Biochemist: The target is an exosome protein from an unclassified Nitrosopumilus, possibly just one domain, and the binder is an antibody Fv.

Target: MNVVLEIGTKNYLDDLLCIKKHLSHMETLVGCHASYTLSEPSSKFGWTFFKLEFKSNLQISISEKFSDTLLKYQLNDESQTFAKFMGDYFLSRGCNVKINPVN

Starting Fv: VH: QVQLVQSGAEVKKPGASVKLSCKASGFTFTDYFISWVRQAPGQGLEWMGEIYAKVGYKNYAQKFQGRVTITADTSTSTAYMELSSLRSEDTAVYYCARRERLRIGGKILPYPRYFDSWGQGTLVTVSS VL: DIQMTQSPSSLSASVGDKVTITCHASQGIYKMLAWYQQKPGKAPKPLIYAASTLQSGVPSRFSGGGSGADYTLTISSLQPEDFATYYCQQYLSYPFTFGQGTKVEIK

Backbone model:
């Protein structure tokens, strides 16, 4: 089962490039290739939303690589924990997006 | 019933490589990490690296990066560890051990990702 | 890397003694700690995980405790089969690391 995150942005072009750059870097760190997809955007109320889907190999590999950080979150829901981690990761890299789990 | 059965002892010259095997039974091989841990004579335990065969995730200790290769054959439920450019200080007993993958969001803490089952060990002796 | 330091490195004790072994991590590890028993020529045997949870089949004379960076293994009444080397191990982050071991010997 693939993890899906909804990404909200006010600066779609800049943030899309930021996300693609740092997903590419993440895949290199964990040894994955072509293991995510990005949906077409939709806009509402000055926000643009799109979906980021992780194949299980990417999600599991990220979770193991960054296990020390993930274990400190101590949330009860795996999807919420992964979404918070990815949100903090993108923010730390300058991608000013809001991230919520879809599933 | 959980079992990890390792290949037999090896004697090698410096500069050679060794490839050890670890055959799993009594559990679903692809649901667990298989780690390799070594112990030099009279010394403590040193984690070398691991593989999660379901998705091919691997991680190696930096000390062994470039010399160690860990692989798995899911059809035979067997993990392998190859160590190249052997030196006399690589003389050790090499263990395989299994652990659970990280599971986040469970109510039961802490997570049981310790080494809960170990193979019998394989002695590798490196001498001129 | 998280360094794990055990104390003492060895001890001598008699059957029936209470034995306490300590393990210090170089940072907090959130109780992501296991204890193993190893006898000569044998693989390590898990005793305790999560700092204090006994592995199935381990006698109740074994107990573990601690939090943060400091952890203990206690054997309440030492038995002849308990003479072995004991290792702590952190499983919070890569690389997984072990203490140097504590050898428990017959006095």
């Amino acid at each position: 089962m693939n993890v899906v995150l909804e990404i909200g942005t006010k600066n779609y072009l800049d943030d899309l490039l930021c996300i693609k750059k740092h997903l590419s870097h993440m895949e290199t760190l964990v040894g994955c290739h072509a293991s995510y997809t990005l949906s077409e955007p939709s806009s509402k109320f000055g926000w643009t939303f799109f979906k980021l889907e992780f194949k299980s190999n990417l999600q599991i590999s990220i979770s193991e690589k960054f296990s020390d950080t993930l274990l400190k979150y101590q949330l009860n829901d795996e999807s919420q924990t992964f979404a918070k981690f990815m949100g903090d990761y993108f923010l730390s890299r300058g991608c000013n997006v809001k991230i919520n789990p879809v599933n | 019933q959980v079992q990890l059965v390792q290949s037999g002892a090896e004697v090698k010259k410096p500069g050679a490589s060794v490839k050890l095997s670890c055959k799993a039974s009594g559990f679903t091989f692809t649901d667990y990490f298989i780690s390799w841990v070594r112990q030099a004579p009279g010394q403590g335990l040193e984690w070398m690296g691991e593989i999660y065969a379901k998705v091919g995730y691997k991680n190696y200790a930096q000390k062994f990066q470039g010399r160690v290769t860990i692989t798995a054959d899911t059809s035979t439920s067997t993990a392998y560890m190859e160590l190249s450019s052997l030196r006399s200080e690589d003389t050790a007993v090499y263990y395989c051990a299994r652990r659970e993958r990280l599971r986040i969001g469970g109510k039961i803490l802490p997570y049981p990702r310790y080494f809960d089952s170990w193979g019998q060990g394989t002695l590798v002796t490196v001498s001129s | 890397d998280i360094q794990m330091t055990q104390s003492p490195s060895s001890l001598s004790a008699s059957v029936g003694d209470k034995v306490t072994i300590t393990c210090h991590a170089s940072q907090g590890i959130y109780k992501m700690l296991a204890w193993y028993q190893q006898k000569p020529g044998k693989a390590p045997k898990p005793l305790i995980y999560a700092a204090s949870t006994l592995q199935s089949g381990v006698p109740s004379r074994f107990s573990g405790g601690g939090s943060g960076a400091d952890y203990t293994l206690t054997i309440s009444s030492l038995q002849p089969e308990d003479f072995a080397t004991y290792y702590c191990q952190q499983y919070l982050s890569y690389p997984f690391t072990f203490g140097q071991g504590t050898k428990v010997e017959i006095k």

Where do they meet?

Structural biologist: On a mostly helical stretch of the target, Asn57 to Thr81, with acidic Glu64, Asp68 and Glu78, basic Lys65 and Lys72, and hydrophobic Ile60, Leu70 and Leu71. Numbering is sequential along each chain; antibody residues are marked heavy or light, and unmarked ones are the target's. All structures and binding effects here are computed, not measured.

Biochemist: What does the first round, heavy Y52L and G105N with light Y30E, do?

Structural biologist: Heavy Tyr52 lies against Ile60, heavy Gly105 skims Leu75 through Glu78, and light Tyr30 meets Lys72. The mutations are expected to hurt. No reliable pose emerges to show why.

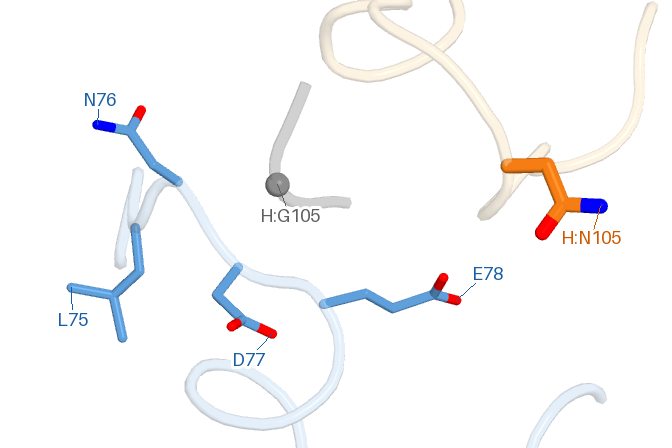
Heavy G105N overlaid on the earlier pose near Leu75 through Glu78, with old side chains gray, new ones orange and target residues blue. These views use one predicted model apiece and draw its polar contacts as dashes; the description keeps to bonds found in a majority of the models.

Biochemist: And heavy V55H, Y57H and L102Y?

Structural biologist: Heavy Val55 touches Asn57, and heavy Tyr57 covers Ser61 and Glu64. Heavy Leu102 contacts Ser67 and Leu71 and makes a backbone hydrogen bond to Glu64. The variant ranks worse. Its placement is uncertain, but tyrosine may crowd the helix.

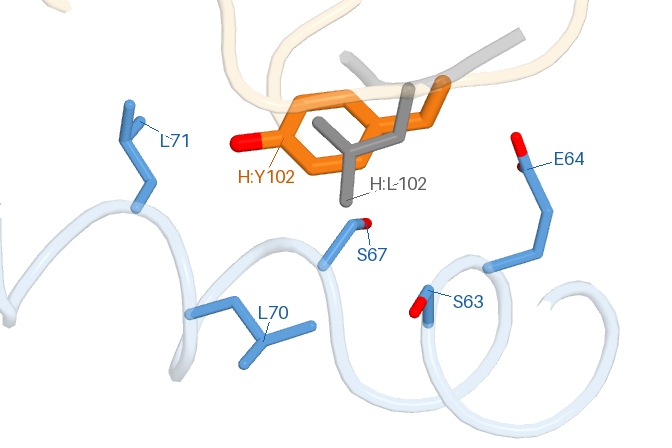
Heavy L102Y near Glu64, Ser67 and Leu71.

Biochemist: What about heavy V55E and R113K with light Y94F?

Structural biologist: Heavy Val55 meets Asn57, heavy Arg113 forms a salt bridge with Glu64, and light Tyr94 grazes Glu64 and Lys65. This is computed to be unfavorable, with no dependable pose. Another carboxylate may suit this acidic surface poorly.

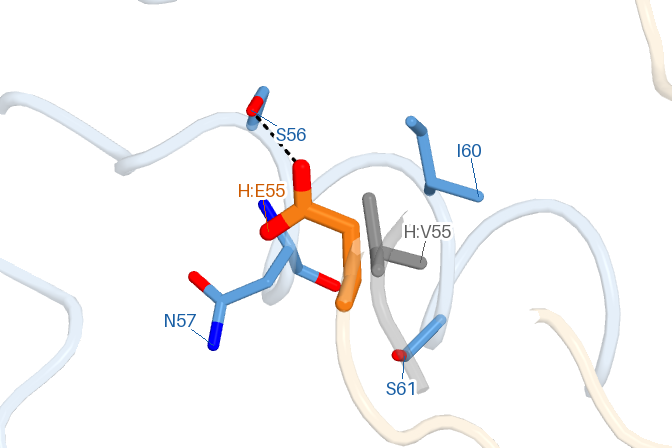
Heavy V55E near Asn57 and Ile60.

Biochemist: Heavy A53P and I104F with light Y30R?

Structural biologist: Heavy Ala53 has no steady contact, heavy Ile104 rests on Leu70 and Thr81, and light Tyr30 on Lys72. Binding is less likely, by the model. The geometry is unresolved, though arginine might repel Lys72.

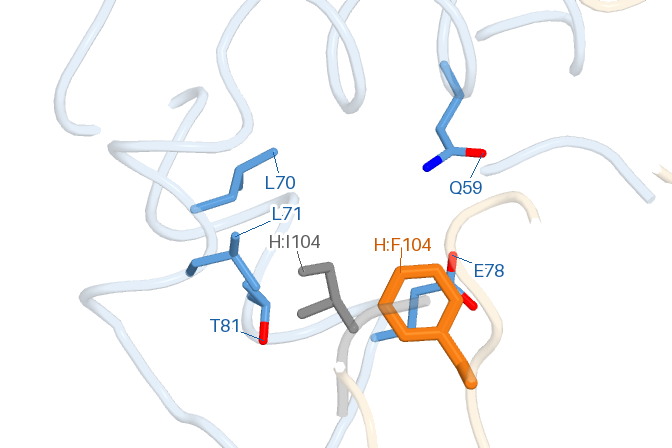
Heavy I104F overlaid on the earlier pose, near Leu70 and Thr81.

Biochemist: How do heavy L102T and I104K with light S93A fare?

Structural biologist: Heavy Leu102 and heavy Ile104 cover Leu71 and Leu70, while light Ser93 touches Asp68. The set ranks worse, so the start remains the running best. No clear pose results; lysine may be costly to bury beside leucines.

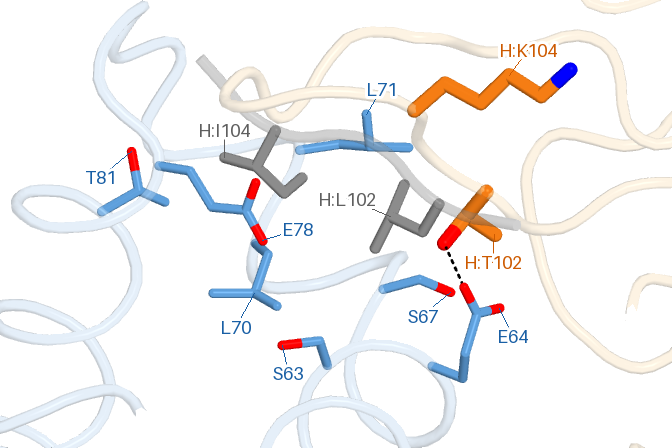
Heavy L102T and I104K near Leu70 and Leu71.

Biochemist: And heavy Y57F, L109Y and P110I?

Structural biologist: Only heavy Tyr57 has steady contacts, with Ser61 and Glu64. These mutations are expected to help and enter the running best. Heavy Phe57 also reaches Lys65, which gains a hydrogen bond with heavy Asn59. Heavy Tyr109 brushes Leu75 and Asn76, and heavy Ile110 has no steady partner. Losing the hydroxyl may let the ring settle better, but no mutation is isolated.

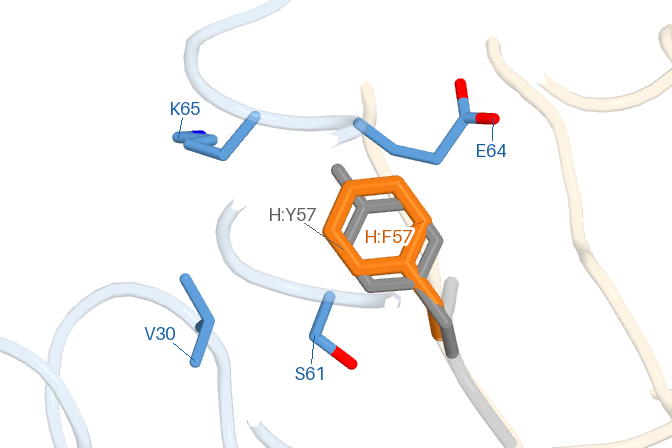
Heavy Y57F near Ser61, Glu64 and Lys65.

Biochemist: From there, heavy L102I and Y109L with light Y94S?

Structural biologist: Heavy Leu102 now nestles against Ser63, Ser67 and Leu71; both tyrosines make only glancing contact. The result ranks far worse. Without a trustworthy pose, the cause stays open.

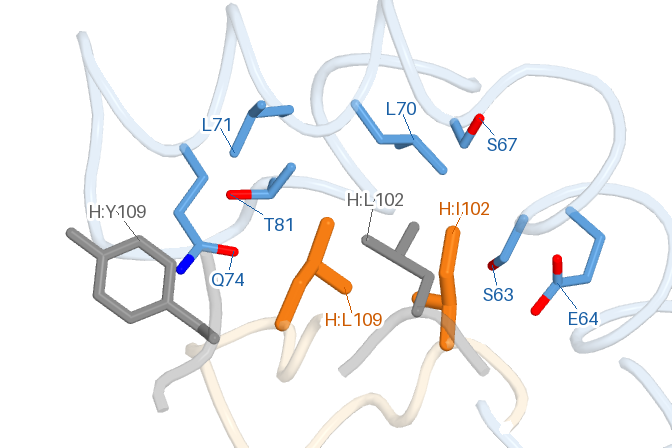
Heavy L102I and Y109L near Ser67, Leu71 and Gln74.

Biochemist: Heavy I104F with light Y30S and L92E?

Structural biologist: Heavy Ile104 contacts Leu70, Glu78 and Thr81, light Tyr30 meets Lys72, and light Leu92 touches Asp68 and Leu71. This is computed to be strongly unfavorable. Placement is unreliable, but lost light-chain packing could contribute.

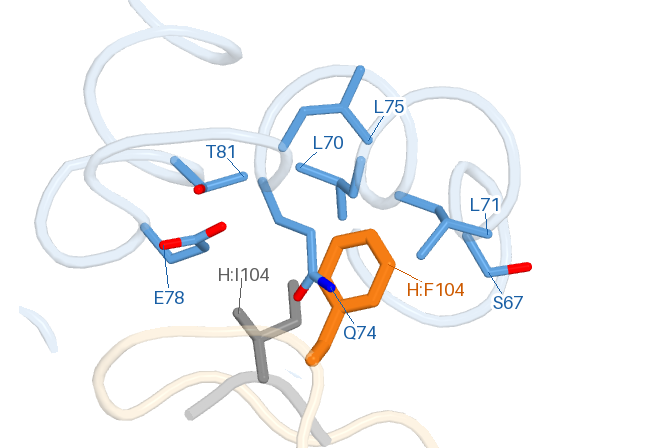
Heavy I104F near Leu70, Glu78 and Thr81.

Biochemist: What of heavy R101K and L102Y with light Y30H?

Structural biologist: Heavy Arg101 pairs with Glu78, heavy Leu102 sits against Leu71, and light Tyr30 against Lys72. The model makes binding far less likely and settles on no pose. Crowding at heavy position 102 is again plausible.

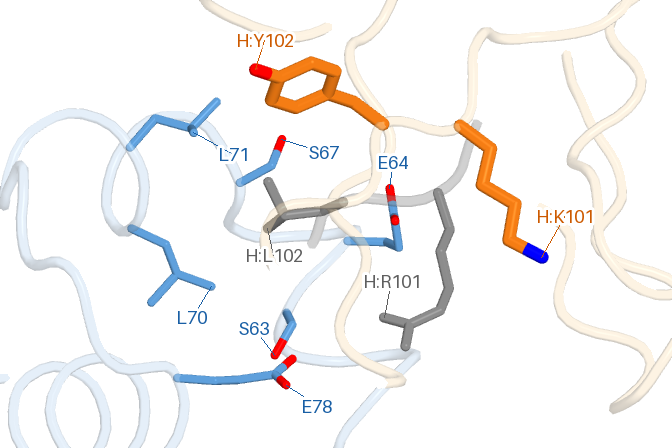
Heavy L102Y and R101K overlaid on the earlier pose, near Leu71 and Glu78.

Biochemist: Heavy Y109F with light Y30S and L92I?

Structural biologist: Heavy Tyr109 skims Leu75 and Asn76, while the light pair covers Asp68, Leu71 and Lys72. The changes are expected to hurt badly. No pose is dependable, but losing the ring beside Lys72 may matter.

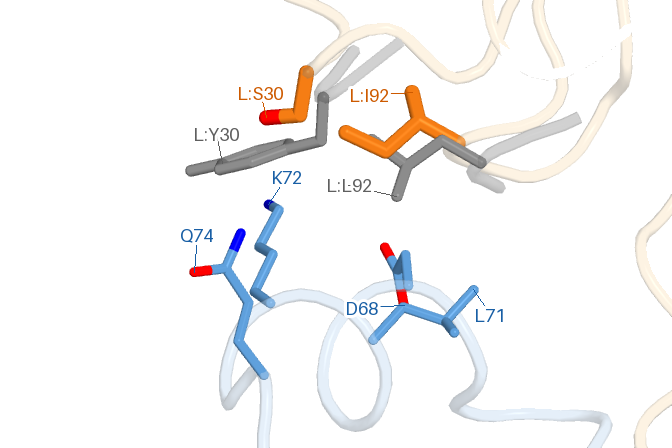
Light L92I and Y30S overlaid on the earlier pose, near Leu71 and Lys72.

Biochemist: And heavy F57E and L102W with light Y30W?

Structural biologist: Heavy Phe57 spans Ser61, Glu64 and Lys65, heavy Leu102 meets Leu71, and light Tyr30 meets Lys72. This round ranks far worse, with its geometry undetermined. Glutamate might repel Glu64, and tryptophans might not fit.

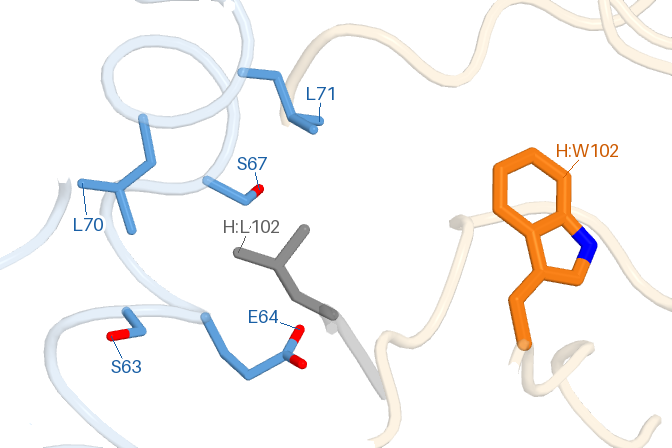
Heavy L102W overlaid on the earlier pose, near Ser67 and Leu71.

Biochemist: Heavy F57T, L102E and Y109F?

Structural biologist: Heavy Phe57 and heavy Leu102 flank Glu64, and heavy Tyr109 grazes Leu75. The combination is computed to be very unfavorable and has no convincing pose. Lost packing and added negative charge are possible causes.

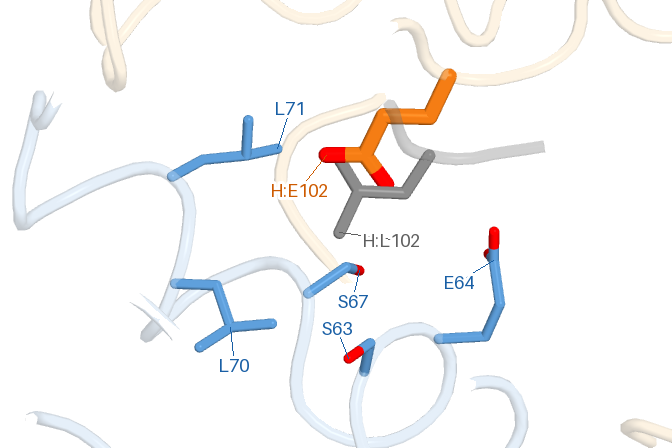
Heavy L102E overlaid on the earlier pose, near Glu64 and Leu71.

Biochemist: What about heavy F57W and L102G with light S93G?

Structural biologist: The heavy pair lines the helix from Ser61 to Leu71, and light Ser93 touches Asp68. Binding is much less likely, by the model. The structure is uncertain, though two glycines could loosen the loops.

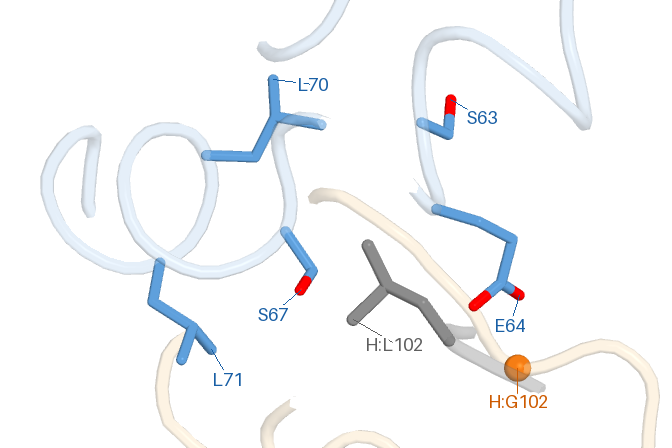
Heavy L102G near Ser63, Ser67 and Leu71.

Biochemist: And heavy F33L, R101S and L102G?

Structural biologist: Heavy Phe33 touches Glu64, heavy Arg101 pairs with Glu78, and heavy Leu102 covers Ser63, Ser67 and Leu71. The variant ranks about the same, so the running best stands. The pose shifts: heavy Leu33 still touches Glu64, heavy Ser101 hydrogen-bonds to it, and heavy Gly102 keeps only the backbone bond. Heavy Arg113 loses its Glu64 bridge, while light Ser93 gains a hydrogen bond to Asp68. The new bonds may offset the losses.

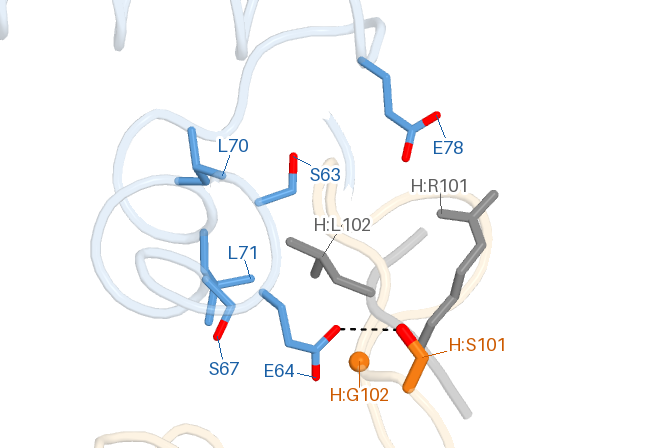
Heavy L102G and R101S near Glu64 and Glu78.

Biochemist: Heavy I104V and Y109V with light S93Q?

Structural biologist: Heavy Ile104 meets Leu70, Glu78 and Thr81, heavy Tyr109 brushes Leu75, and light Ser93 touches Asp68. This is expected to hurt. Heavy Val104 contacts Phe82 instead, heavy Val109 has no steady partner, and light Gln93 stays on Asp68. Heavy Arg101 reaches Ile60 and light Tyr94 bonds to Glu64, but heavy Asn59 loses Lys65. Valine may be too short to cover Leu70 and Thr81.

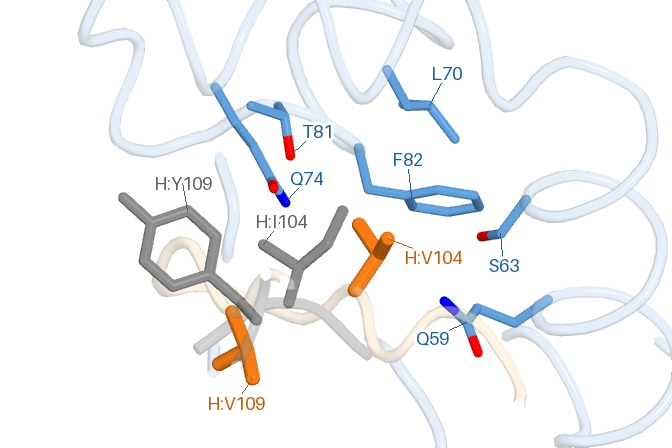
Heavy I104V and Y109V near Thr81 and Phe82, with the old binder overlaid on the new pose.

Biochemist: How about heavy N59D with light Y30F and L92V?

Structural biologist: Heavy Asn59 hydrogen-bonds to Lys65, light Tyr30 meets Lys72, and light Leu92 touches Asp68 and Leu71. The design ranks worse. Heavy Asp59 forms a salt bridge with Lys65, light Phe30 covers Leu71 and Lys72, and light Val92 keeps Leu71 and makes a backbone bond to Ser67. Perhaps lost packing outweighs these gains: heavy Phe57 leaves Lys65, and light Val92 misses Asp68.

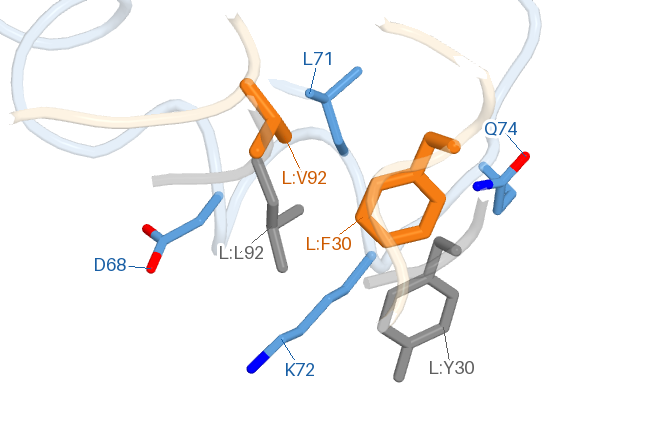
Light L92V and Y30F near Asp68, Leu71 and Lys72.

Biochemist: Heavy I104F and K107P with light Y94H?

Structural biologist: Heavy Ile104 rests on Leu70, Glu78 and Thr81, heavy Lys107 lacks steady contact, and light Tyr94 grazes Glu64 and Lys65. This is computed to be favorable and becomes the running best. Heavy Phe104 covers Glu78 and Thr81, heavy Pro107 remains unengaged, and light His94 lies against Asp68 with backbone and side-chain hydrogen bonds.

Heavy Arg101 gains a salt bridge to Glu64, and heavy Arg113 one to Asp68. Meanwhile heavy Arg99 loses Glu64, heavy Asn59 loses Lys65, and heavy Leu102 loses Ser63. The bonds around Asp68 may explain the gain; heavy I104F also appears in two unfavorable sets, so context seems to matter.

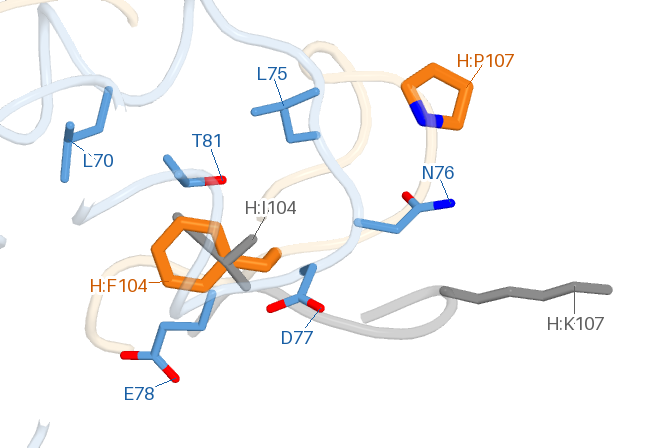
Heavy I104F and K107P near Glu78 and Thr81.

Biochemist: And heavy E100L with light T53N and L92E?

Structural biologist: Heavy Glu100 and light Thr53 have no steady contacts, and light Leu92 now only skims Asp68 and Leu71. Binding is more likely, by the model, and all three carry forward. Light Glu92 forms a salt bridge with Lys72, while the other two stay unengaged. With little leucine packing left to lose, glutamate may fit better than before, though removing an acid at heavy position 100 could also contribute.

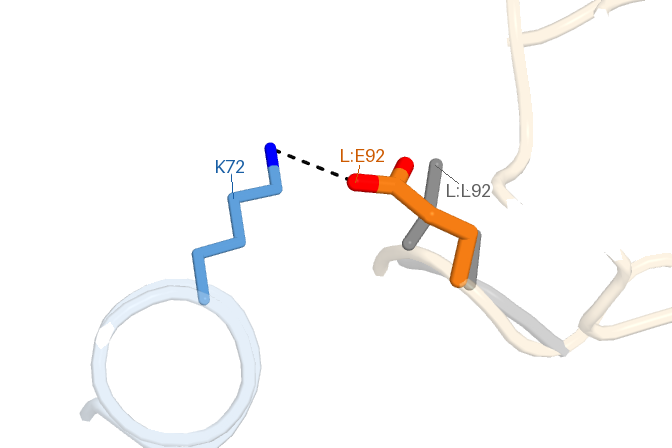
Light L92E near Lys72.

Biochemist: Which design is best overall?

Structural biologist: That one, which ranks far better than the start. It carries heavy Y57F, E100L, I104F, K107P, L109Y and P110I, plus light T53N, L92E and Y94H.

Final Fv: VH: QVQLVQSGAEVKKPGASVKLSCKASGFTFTDYFISWVRQAPGQGLEWMGEIYAKVGFKNYAQKFQGRVTITADTSTSTAYMELSSLRSEDTAVYYCARRLRLRFGGPIYIYPRYFDSWGQGTLVTVSS VL: DIQMTQSPSSLSASVGDKVTITCHASQGIYKMLAWYQQKPGKAPKPLIYAASNLQSGVPSRFSGGGSGADYTLTISSLQPEDFATYYCQQYESHPFTFGQGTKVEIK

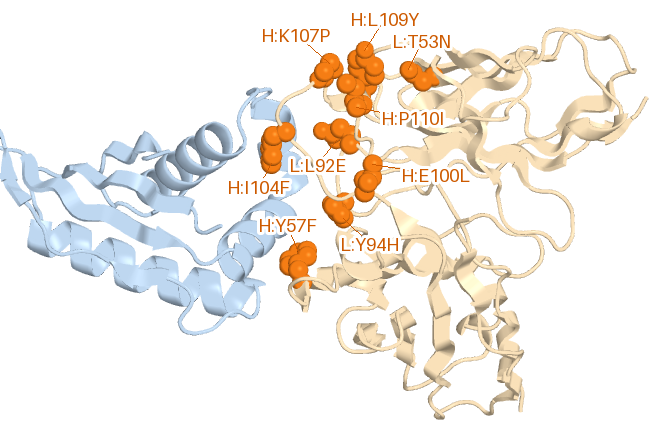
The final complex, with target pale blue, binder pale orange and mutated side chains as orange spheres.

Biochemist: So what does this target want?

Structural biologist: The predictions favor hydrophobic packing bordered by matched charges. That means rings at heavy 33, 52 and 57 over Ile60 through Lys65, leucine at heavy 102 and methionine at light 32 on Leu71, and phenylalanine at heavy 104 by Leu70 and Thr81. Arginines at heavy 101 and 113 and histidine at light 94 engage Glu64, Glu78 and Asp68, while glutamate at light 92 pairs with Lys72.

They disfavor sets that put large rings or an acid at heavy 102, polar residues at heavy 55 or 57, or lysine or valine at heavy 104, as well as those replacing light Tyr30. Since every mutation comes with others, each preference is an inference.